# Reading a nanobody's interface with a DUF6873 protein

The target, a DUF6873 domain-containing protein from Anaerococcus (possibly one domain of it): MLIISNKSKKEFRDFLDDKKFEYIETIDNPNLDIRIADHPDLSIFILDEENVVIDKAVVDYYKEKISGVNFINGENVEAKYPRDSIYNIYMGSDYFIHNDQTEKNILQFMNKNIYKHYFTRQGYSRCSVVPMGDKILTSDYGIYKTLKDKIEVVLLSEENIPLDGFDNGFLGGTCGFFENTLIFNGNIEKLNSYETIKMEAKKSGIKLLYPNNCDLFDTGSLIFVK

The starting binder, a nanobody of 125 residues: QVQLVESGGGSVQAGGSLRLSCVASGDTSIIRTVGWFRQAPGKEREGVAALNVKSGETYYADSVKGRFTVSLDNAKNTVYLQMNSLKPEDTALYYCAAKRRVPGSNSYDYVWRYWGQGTQVTVSA

Computed backbone of the complex, before any changes:
Amino acid sequence: MLIISNKSKKEFRDFLDDKKFEYIETIDNPNLDIRIADHPDLSIFILDEENVVIDKAVVDYYKEKISGVNFINGENVEAKYPRDSIYNIYMGSDYFIHNDQTEKNILQFMNKNIYKHYFTRQGYSRCSVVPMGDKILTSDYGIYKTLKDKIEVVLLSEENIPLDGFDNGFLGGTCGFFENTLIFNGNIEKLNSYETIKMEAKKSGIKLLYPNNCDLFDTGSLIFVK
Amino acid sequence: QVQLVESGGGSVQAGGSLRLSCVASGDTSIIRTVGWFRQAPGKEREGVAALNVKSGETYYADSVKGRFTVSLDNAKNTVYLQMNSLKPEDTALYYCAAKRRVPGSNSYDYVWRYWGQGTQVTVSA
């Protein structure tokens, strides 16, 4: 099941329906800036197959929509950066990328399960990363420089990603990764980094999936639950 | 399948040292990370140390940093936990665990899939 922004375009919803994906739409988090209150990666973090941390302001909505998981009432976000980014964490196989503002329950899970913290100043760490199995792609030079000698990371060109009310959104906010498939919410073929993304996916045996009939839009990532 | 067998547990006085061994057998090529966990009576299991078998990167819980060292002997498929300056609060059942590499999988396919039976460490005052 996918969790997608309530601002997802009709063309992307039709694409998901055609591909037989089950999905639910977000509710706006009242504690976030209205322009990004719909973004799932600012309110929701998947710990494992059975456990989800969700901002307690909105958790009851998701309890009604999703079955077969345990819901942990997470800390409230705050509207001002960096406290709006406490859920926006990239989790790898044995590490996580974030600043020093990680939500308390998530941080406890990471420590108890021996995840190495790779600190970056970028609070929007999840949406700054294009996940690609064991490797990551990013246009954030701070993330790249920090991780280039620790994990496989590929530096991407900067992109112009639409996000209403902002000069630019994040490429990682247009996508999600599940079961060997990297899914984007729009056509990636006009990206400066398209050939790099295509090549890295081919090298890793990762399927690229995206609609051809709409542009990319930063919607706060695509989150897979069960 | 991967099997993990711990050894090297025992009793020691505070300030002493022990070395735990975790021998991996079976299809060890799928192992990504090996970790040491411990569980004291009446407490939750907690992570102590981990080692990524490809990168050599290590992690230590704050409570053991500077006292414990994790290392790998690839030729023997063995991970060691060297425990120095032991304290009574280190008393626990110590487990070896492994994460498997699952190509192209999501984050929850990197769970601690394989566990040993545990080895007891007792530190007396």

The site on the target includes a helix carrying K112 and N113, loops carrying S93, D94, I114, Y115 and D134, and strands carrying I46, K116, F177 and F178. Numbering runs sequentially along each chain and follows no antibody scheme.

All structures and outcomes here come from computation, and none was measured. Every edit is to the binder, and each variant is compared with the incumbent, the best design so far.

## CDR3 and CDR1

Q: What does V102P do in CDR3?

A: The prediction is essentially unchanged, and the starting design stays. Neither valine nor proline keeps a steady contact with the target, so the loop seems to accept a more rigid residue here without profiting from it.

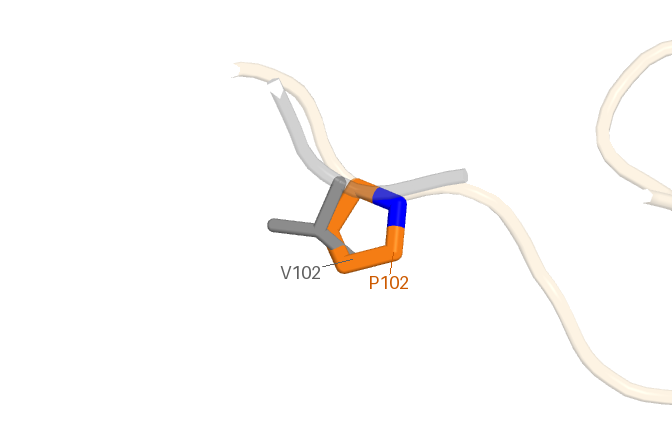
V102P with no target residue near enough to draw; in close-ups the old side chain is gray, the new one orange and target residues blue. The close-ups each come from a single predicted structure, whose polar contacts are dashed; the description keeps to bonds found in a majority of the models.

Q: How does Y110L, also in CDR3, fare?

A: It comes out behind in the prediction and is dropped. The tyrosine rests against target S93 and hydrogen-bonds to target D134. Leucine does neither, leaning on target M91 instead, and binder R32 loses its hydrogen bond to S93. A branched aliphatic chain seems a poor substitute for the flat ring.

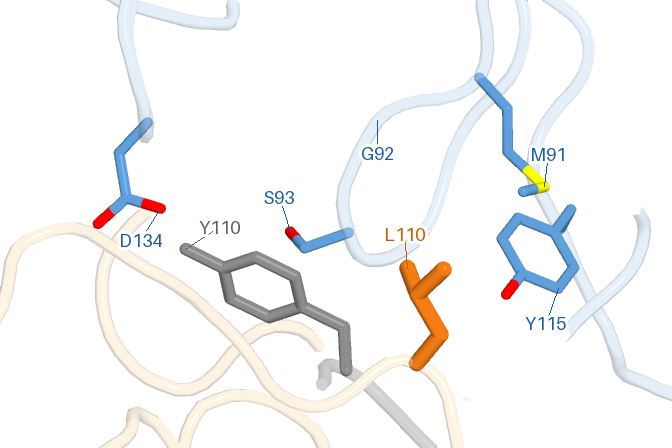
Y110L beside target M91, S93 and D134.

Q: What happens when R32F in CDR1 is paired with S105Q in CDR3?

A: The calculation favors the pair, and both edits enter the incumbent. Arginine's hydrogen bond to target S93 and salt bridge with target D134 give way to a ring lying against target S93 and D94. Position 105 only grazes the target before and after. Elsewhere, binder G104 gains a backbone hydrogen bond with target E179, while binder E57 and T58 lose their bonds to target K116. The ring is a plausible contributor, but neither edit is tested alone.

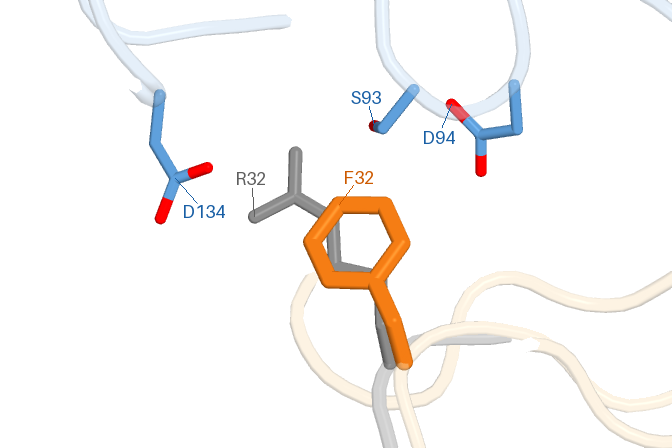
R32F beside target S93, D94 and D134.

Q: What about W112S, toward the end of CDR3?

A: Predicted binding is much weaker, so tryptophan stays. It hydrogen-bonds to the backbone of target N113, whereas the serine variant cannot be placed on the target with any confidence. The large indole may help seat the binder or shape CDR3, but the new contacts are unknown.

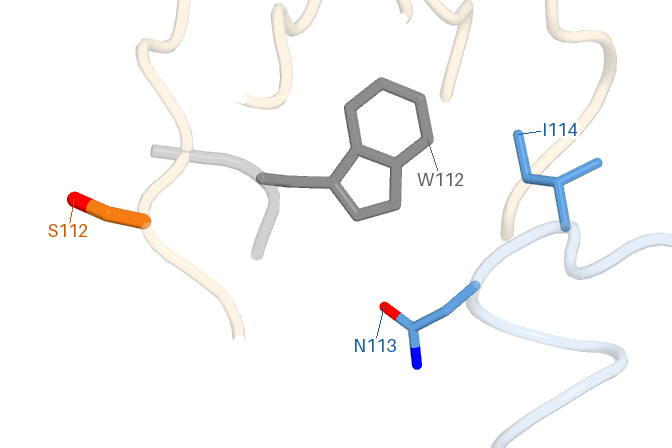
W112S, laid onto the earlier design's pose, beside target N113 and I114.

## CDR2 and the target's I114 to K116 stretch

Q: Where does Y59M in CDR2 leave the design?

A: It comes out far ahead in the prediction and becomes the incumbent. Tyrosine lies against target I114 and K116, and methionine adds target Y115. Binder E57 and T58 recover their bonds to K116, though binder G104 loses its bond to target E179. A slim, flexible, nonpolar chain probably fits this stretch better than a rigid ring.

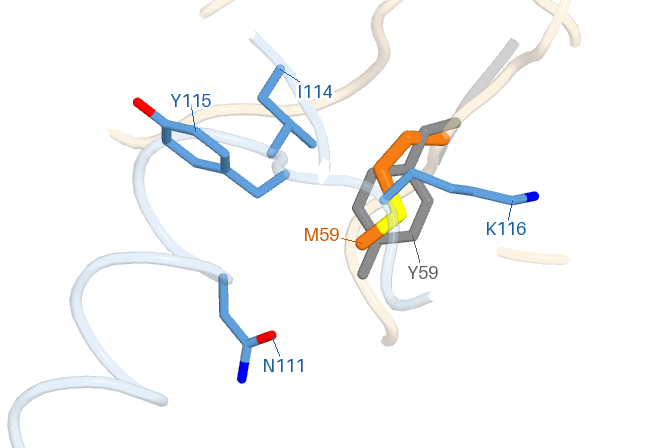
Y59M beside target I114, Y115 and K116.

Q: And M59R at the same position?

A: The calculation disfavors it, and methionine remains. Arginine forms a salt bridge with target D94 and a hydrogen bond to the backbone of target I114, but gives up packing on I114 and Y115. Binder T33 loses its hydrogen bond to D94, and binder E57 its salt bridge with target K116. The new charge appears to displace existing partnerships while sacrificing nonpolar contact.

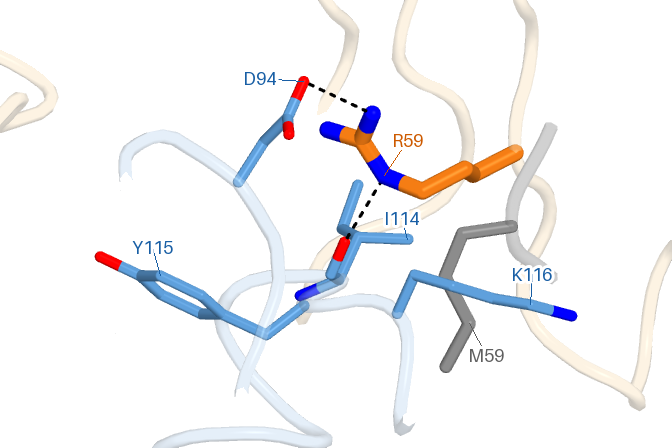
M59R beside target D94, I114, Y115 and K116.

Q: How does CDR2 respond to N52Y?

A: The variant falls far behind in the prediction and is discarded. Asparagine hydrogen-bonds to target D94, while tyrosine merely presses against it. Binder E57 and T58 also lose their links to target K116, and E57 its packing on target K150. The ring may be too bulky for a spot suited to a small polar group.

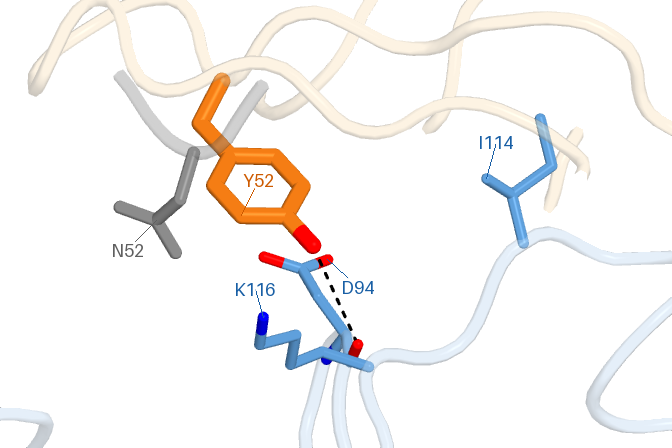
N52Y beside target D94, I114 and K116.

## Around target S93 and D94

Q: What is the effect of K99M in CDR3?

A: Predicted binding is weaker, so lysine is retained. Its amino group donates a hydrogen bond to the backbone of target S93. Methionine has similar reach but no donor, and sits against target D94 instead, probably a poor trade beside an acidic residue.

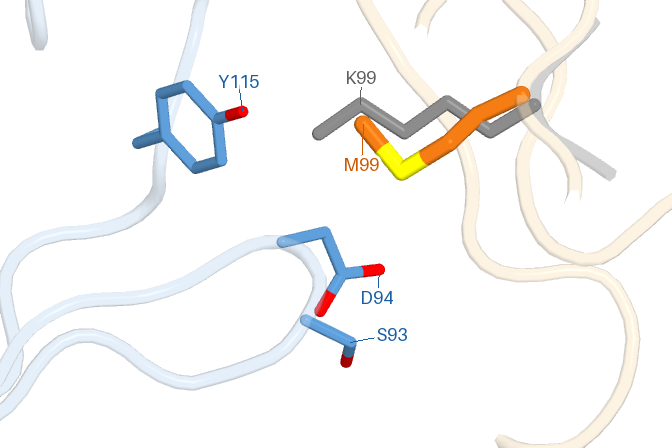
K99M beside target S93, D94 and Y115.

Q: What does F32Y do in CDR1?

A: The two designs come out about level in the prediction, and phenylalanine stays. Tyrosine keeps the packing on target S93 but not on D94, and its hydroxyl finds no target partner. Either ring seems acceptable.

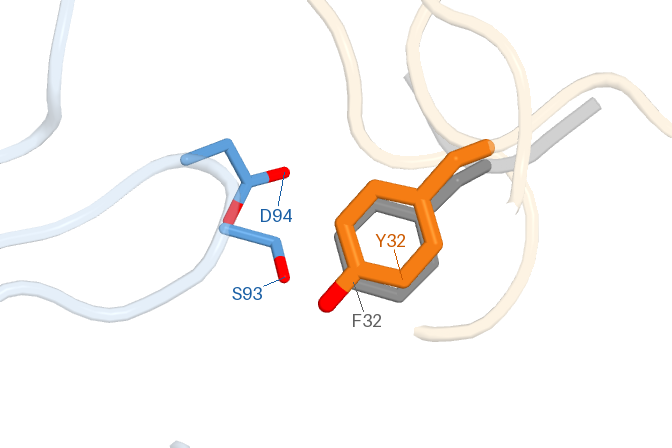
F32Y beside target S93 and D94.

## Near target K116 and K150

Q: How does T58I in CDR2 compare?

A: The calculation has no real preference, so the incumbent stands. Threonine's backbone hydrogen-bonds to target K116, which isoleucine only brushes, and binder E57 loses its salt bridge there. Meanwhile, binder N106 gains contacts with target F177 and E179. These shifts may cancel, or the K116 bonds may matter little.

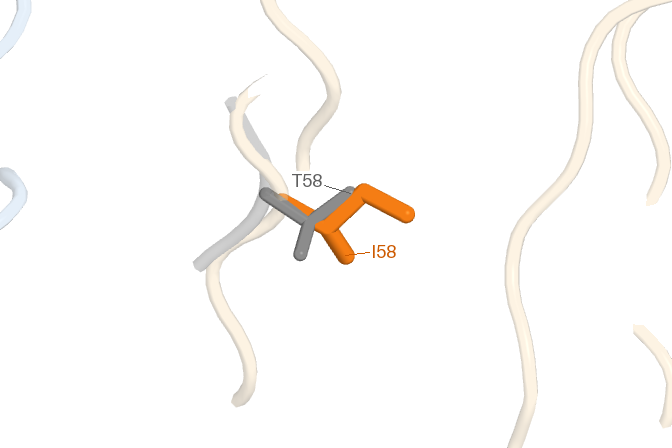
T58I, with no target residue near enough to draw.

Q: What about E57I in CDR2 together with G104R in CDR3?

A: Predicted binding holds about steady, and neither edit is kept. Isoleucine still touches target K150 but cannot form glutamate's salt bridges with K116 and K150. Arginine lacks glycine's backbone hydrogen bond with target N180 and just skims target E179. These polar links look dispensable in this combination, although one edit could be masking the other.

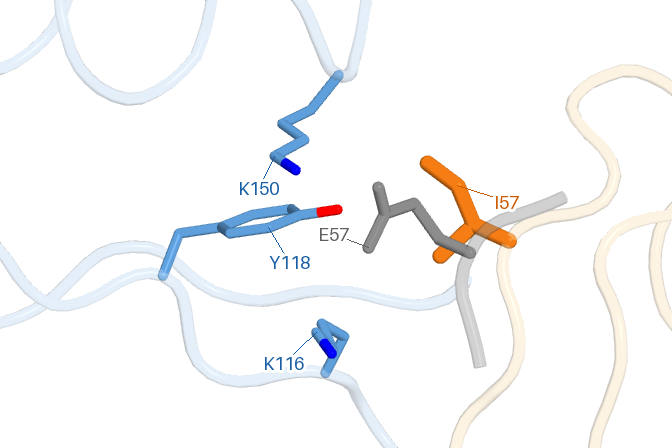
E57I beside target K116, Y118 and K150.

## Where CDR2 and CDR3 meet the target

Q: What happens with M59Y in CDR2 plus K99R in CDR3?

A: The pair is strongly disfavored by the calculation and is dropped. Tyrosine keeps only target I114 of methionine's partners. Arginine trades lysine's bond to the backbone of target S93 for bonds to the backbone of target N113 and I114, and packs against target D94. Binder T33 loses its bond to D94, and binder E57 its hold on target K150. This variant cannot divide the cost between its edits.

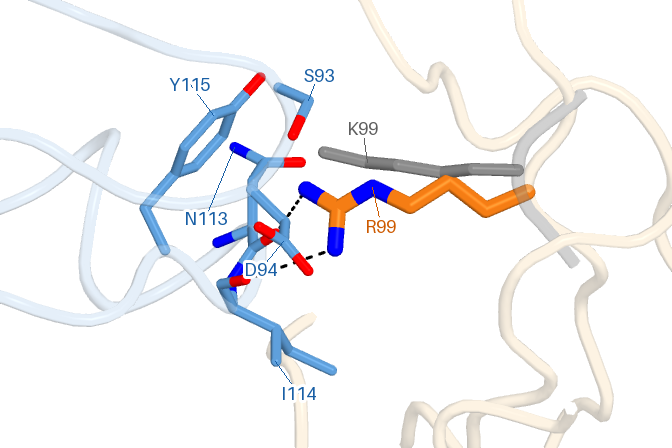
K99R beside target S93, D94, N113 and I114.

Q: How does S107I in CDR3 fare?

A: It comes out ahead in the prediction and joins the incumbent. Serine hydrogen-bonds to the backbone of target M91 and touches G92, while isoleucine packs against target F177. Binder Y108 gains contact with target F178, and binder N106 a hydrogen bond to target E49. Covering an aromatic patch with a nonpolar side chain likely outweighs the lost bond.

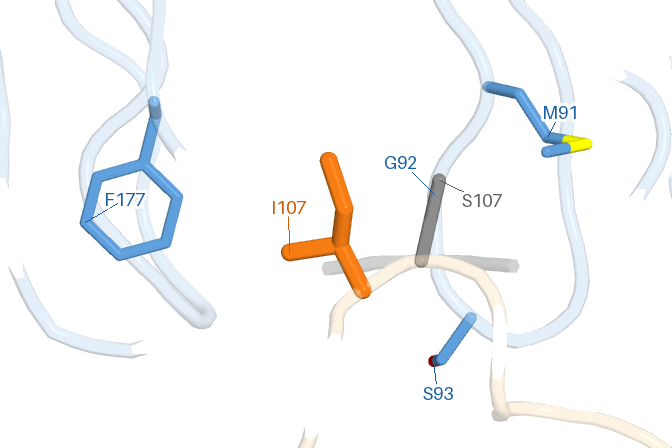
S107I beside target M91, G92 and F177.

Q: What does M59Y do on its own?

A: Predicted binding is far weaker, and methionine stays. Tyrosine leaves target D94 but packs on target I114, Y115 and K116 and hydrogen-bonds to the backbone of target N111. Those local contacts hardly explain the drop. In CDR3, however, binder N106, Y108 and W112 lose contacts with target E49, F178 and N113, respectively, hinting that the ring changes how the binder sits.

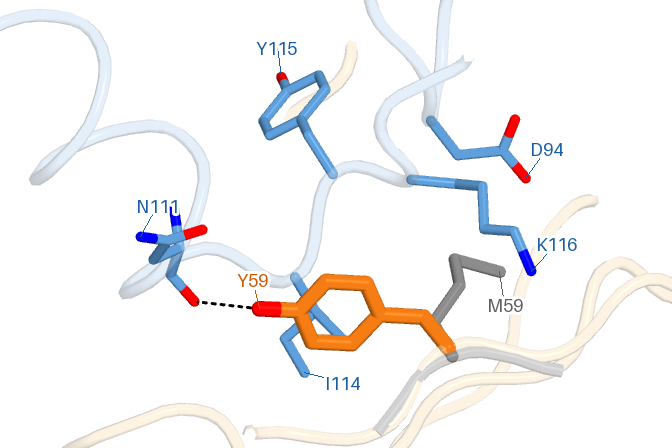
M59Y beside target N111, I114, Y115 and K116.

Q: And Y110R in CDR3?

A: The calculation disfavors it, leaving the incumbent in place. Tyrosine's packing on target S93 is replaced by packing and hydrogen bonding at target M91, plus a backbone bond to target Y115. Binder N106 loses target E49 and F178, and binder Y108 loses target I46. Like leucine, arginine shifts toward M91, which suggests that the ring against S93 is what counts.

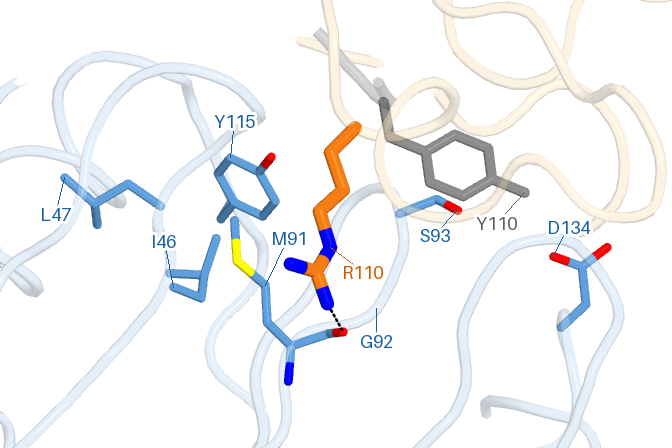
Y110R beside target M91, S93 and Y115.

## The whole interface

The best design carries R32F, Y59M, S105Q and S107I. It comes out far ahead of the start in the prediction, with a confidently modelled interface.

Its sequence: QVQLVESGGGSVQAGGSLRLSCVASGDTSIIFTVGWFRQAPGKEREGVAALNVKSGETMYADSVKGRFTVSLDNAKNTVYLQMNSLKPEDTALYYCAAKRRVPGQNIYDYVWRYWGQGTQVTVSA

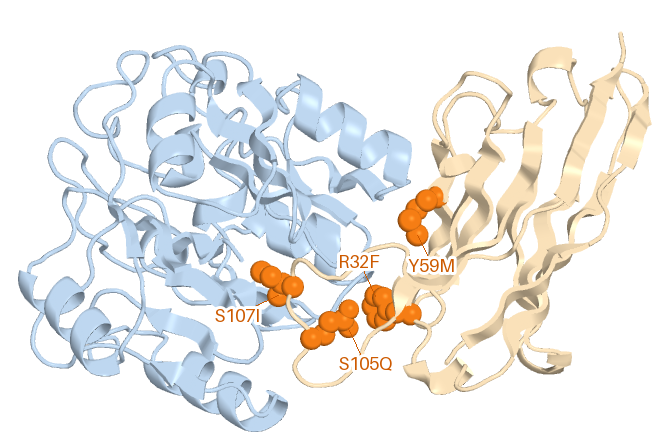
The final complex, with the target pale blue, the binder pale orange and side chains that differ from the start as orange spheres.

## What this target wants from a binder

Along target N113 to K116, the predictions favor flexible, nonpolar methionine at binder position 59 and a large tryptophan at 112. Around target S93 and D94, they favor small, polar N52, the hydrogen-bond donor K99 and the ring of Y110. Either phenylalanine or tyrosine serves at 32, though the gain over arginine is never separated from S105Q. Against target F177, they favor hydrophobic isoleucine at 107.

Binder Y108, spread across target I46, D48, E49, F178 and F224, also carries the modelled interface, as do framework E44 and G47 at target K112, but none of them is edited. Binder positions 58 and 102 tolerate the edits tried, as do 57 and 104 when changed together.

The predictions argue against tyrosine or arginine at 59, tyrosine at 52, methionine at 99, leucine or arginine at 110, and serine at 112. On this surface, they tend to favor a well-fitting side chain over one that simply adds a salt bridge or hydrogen bond.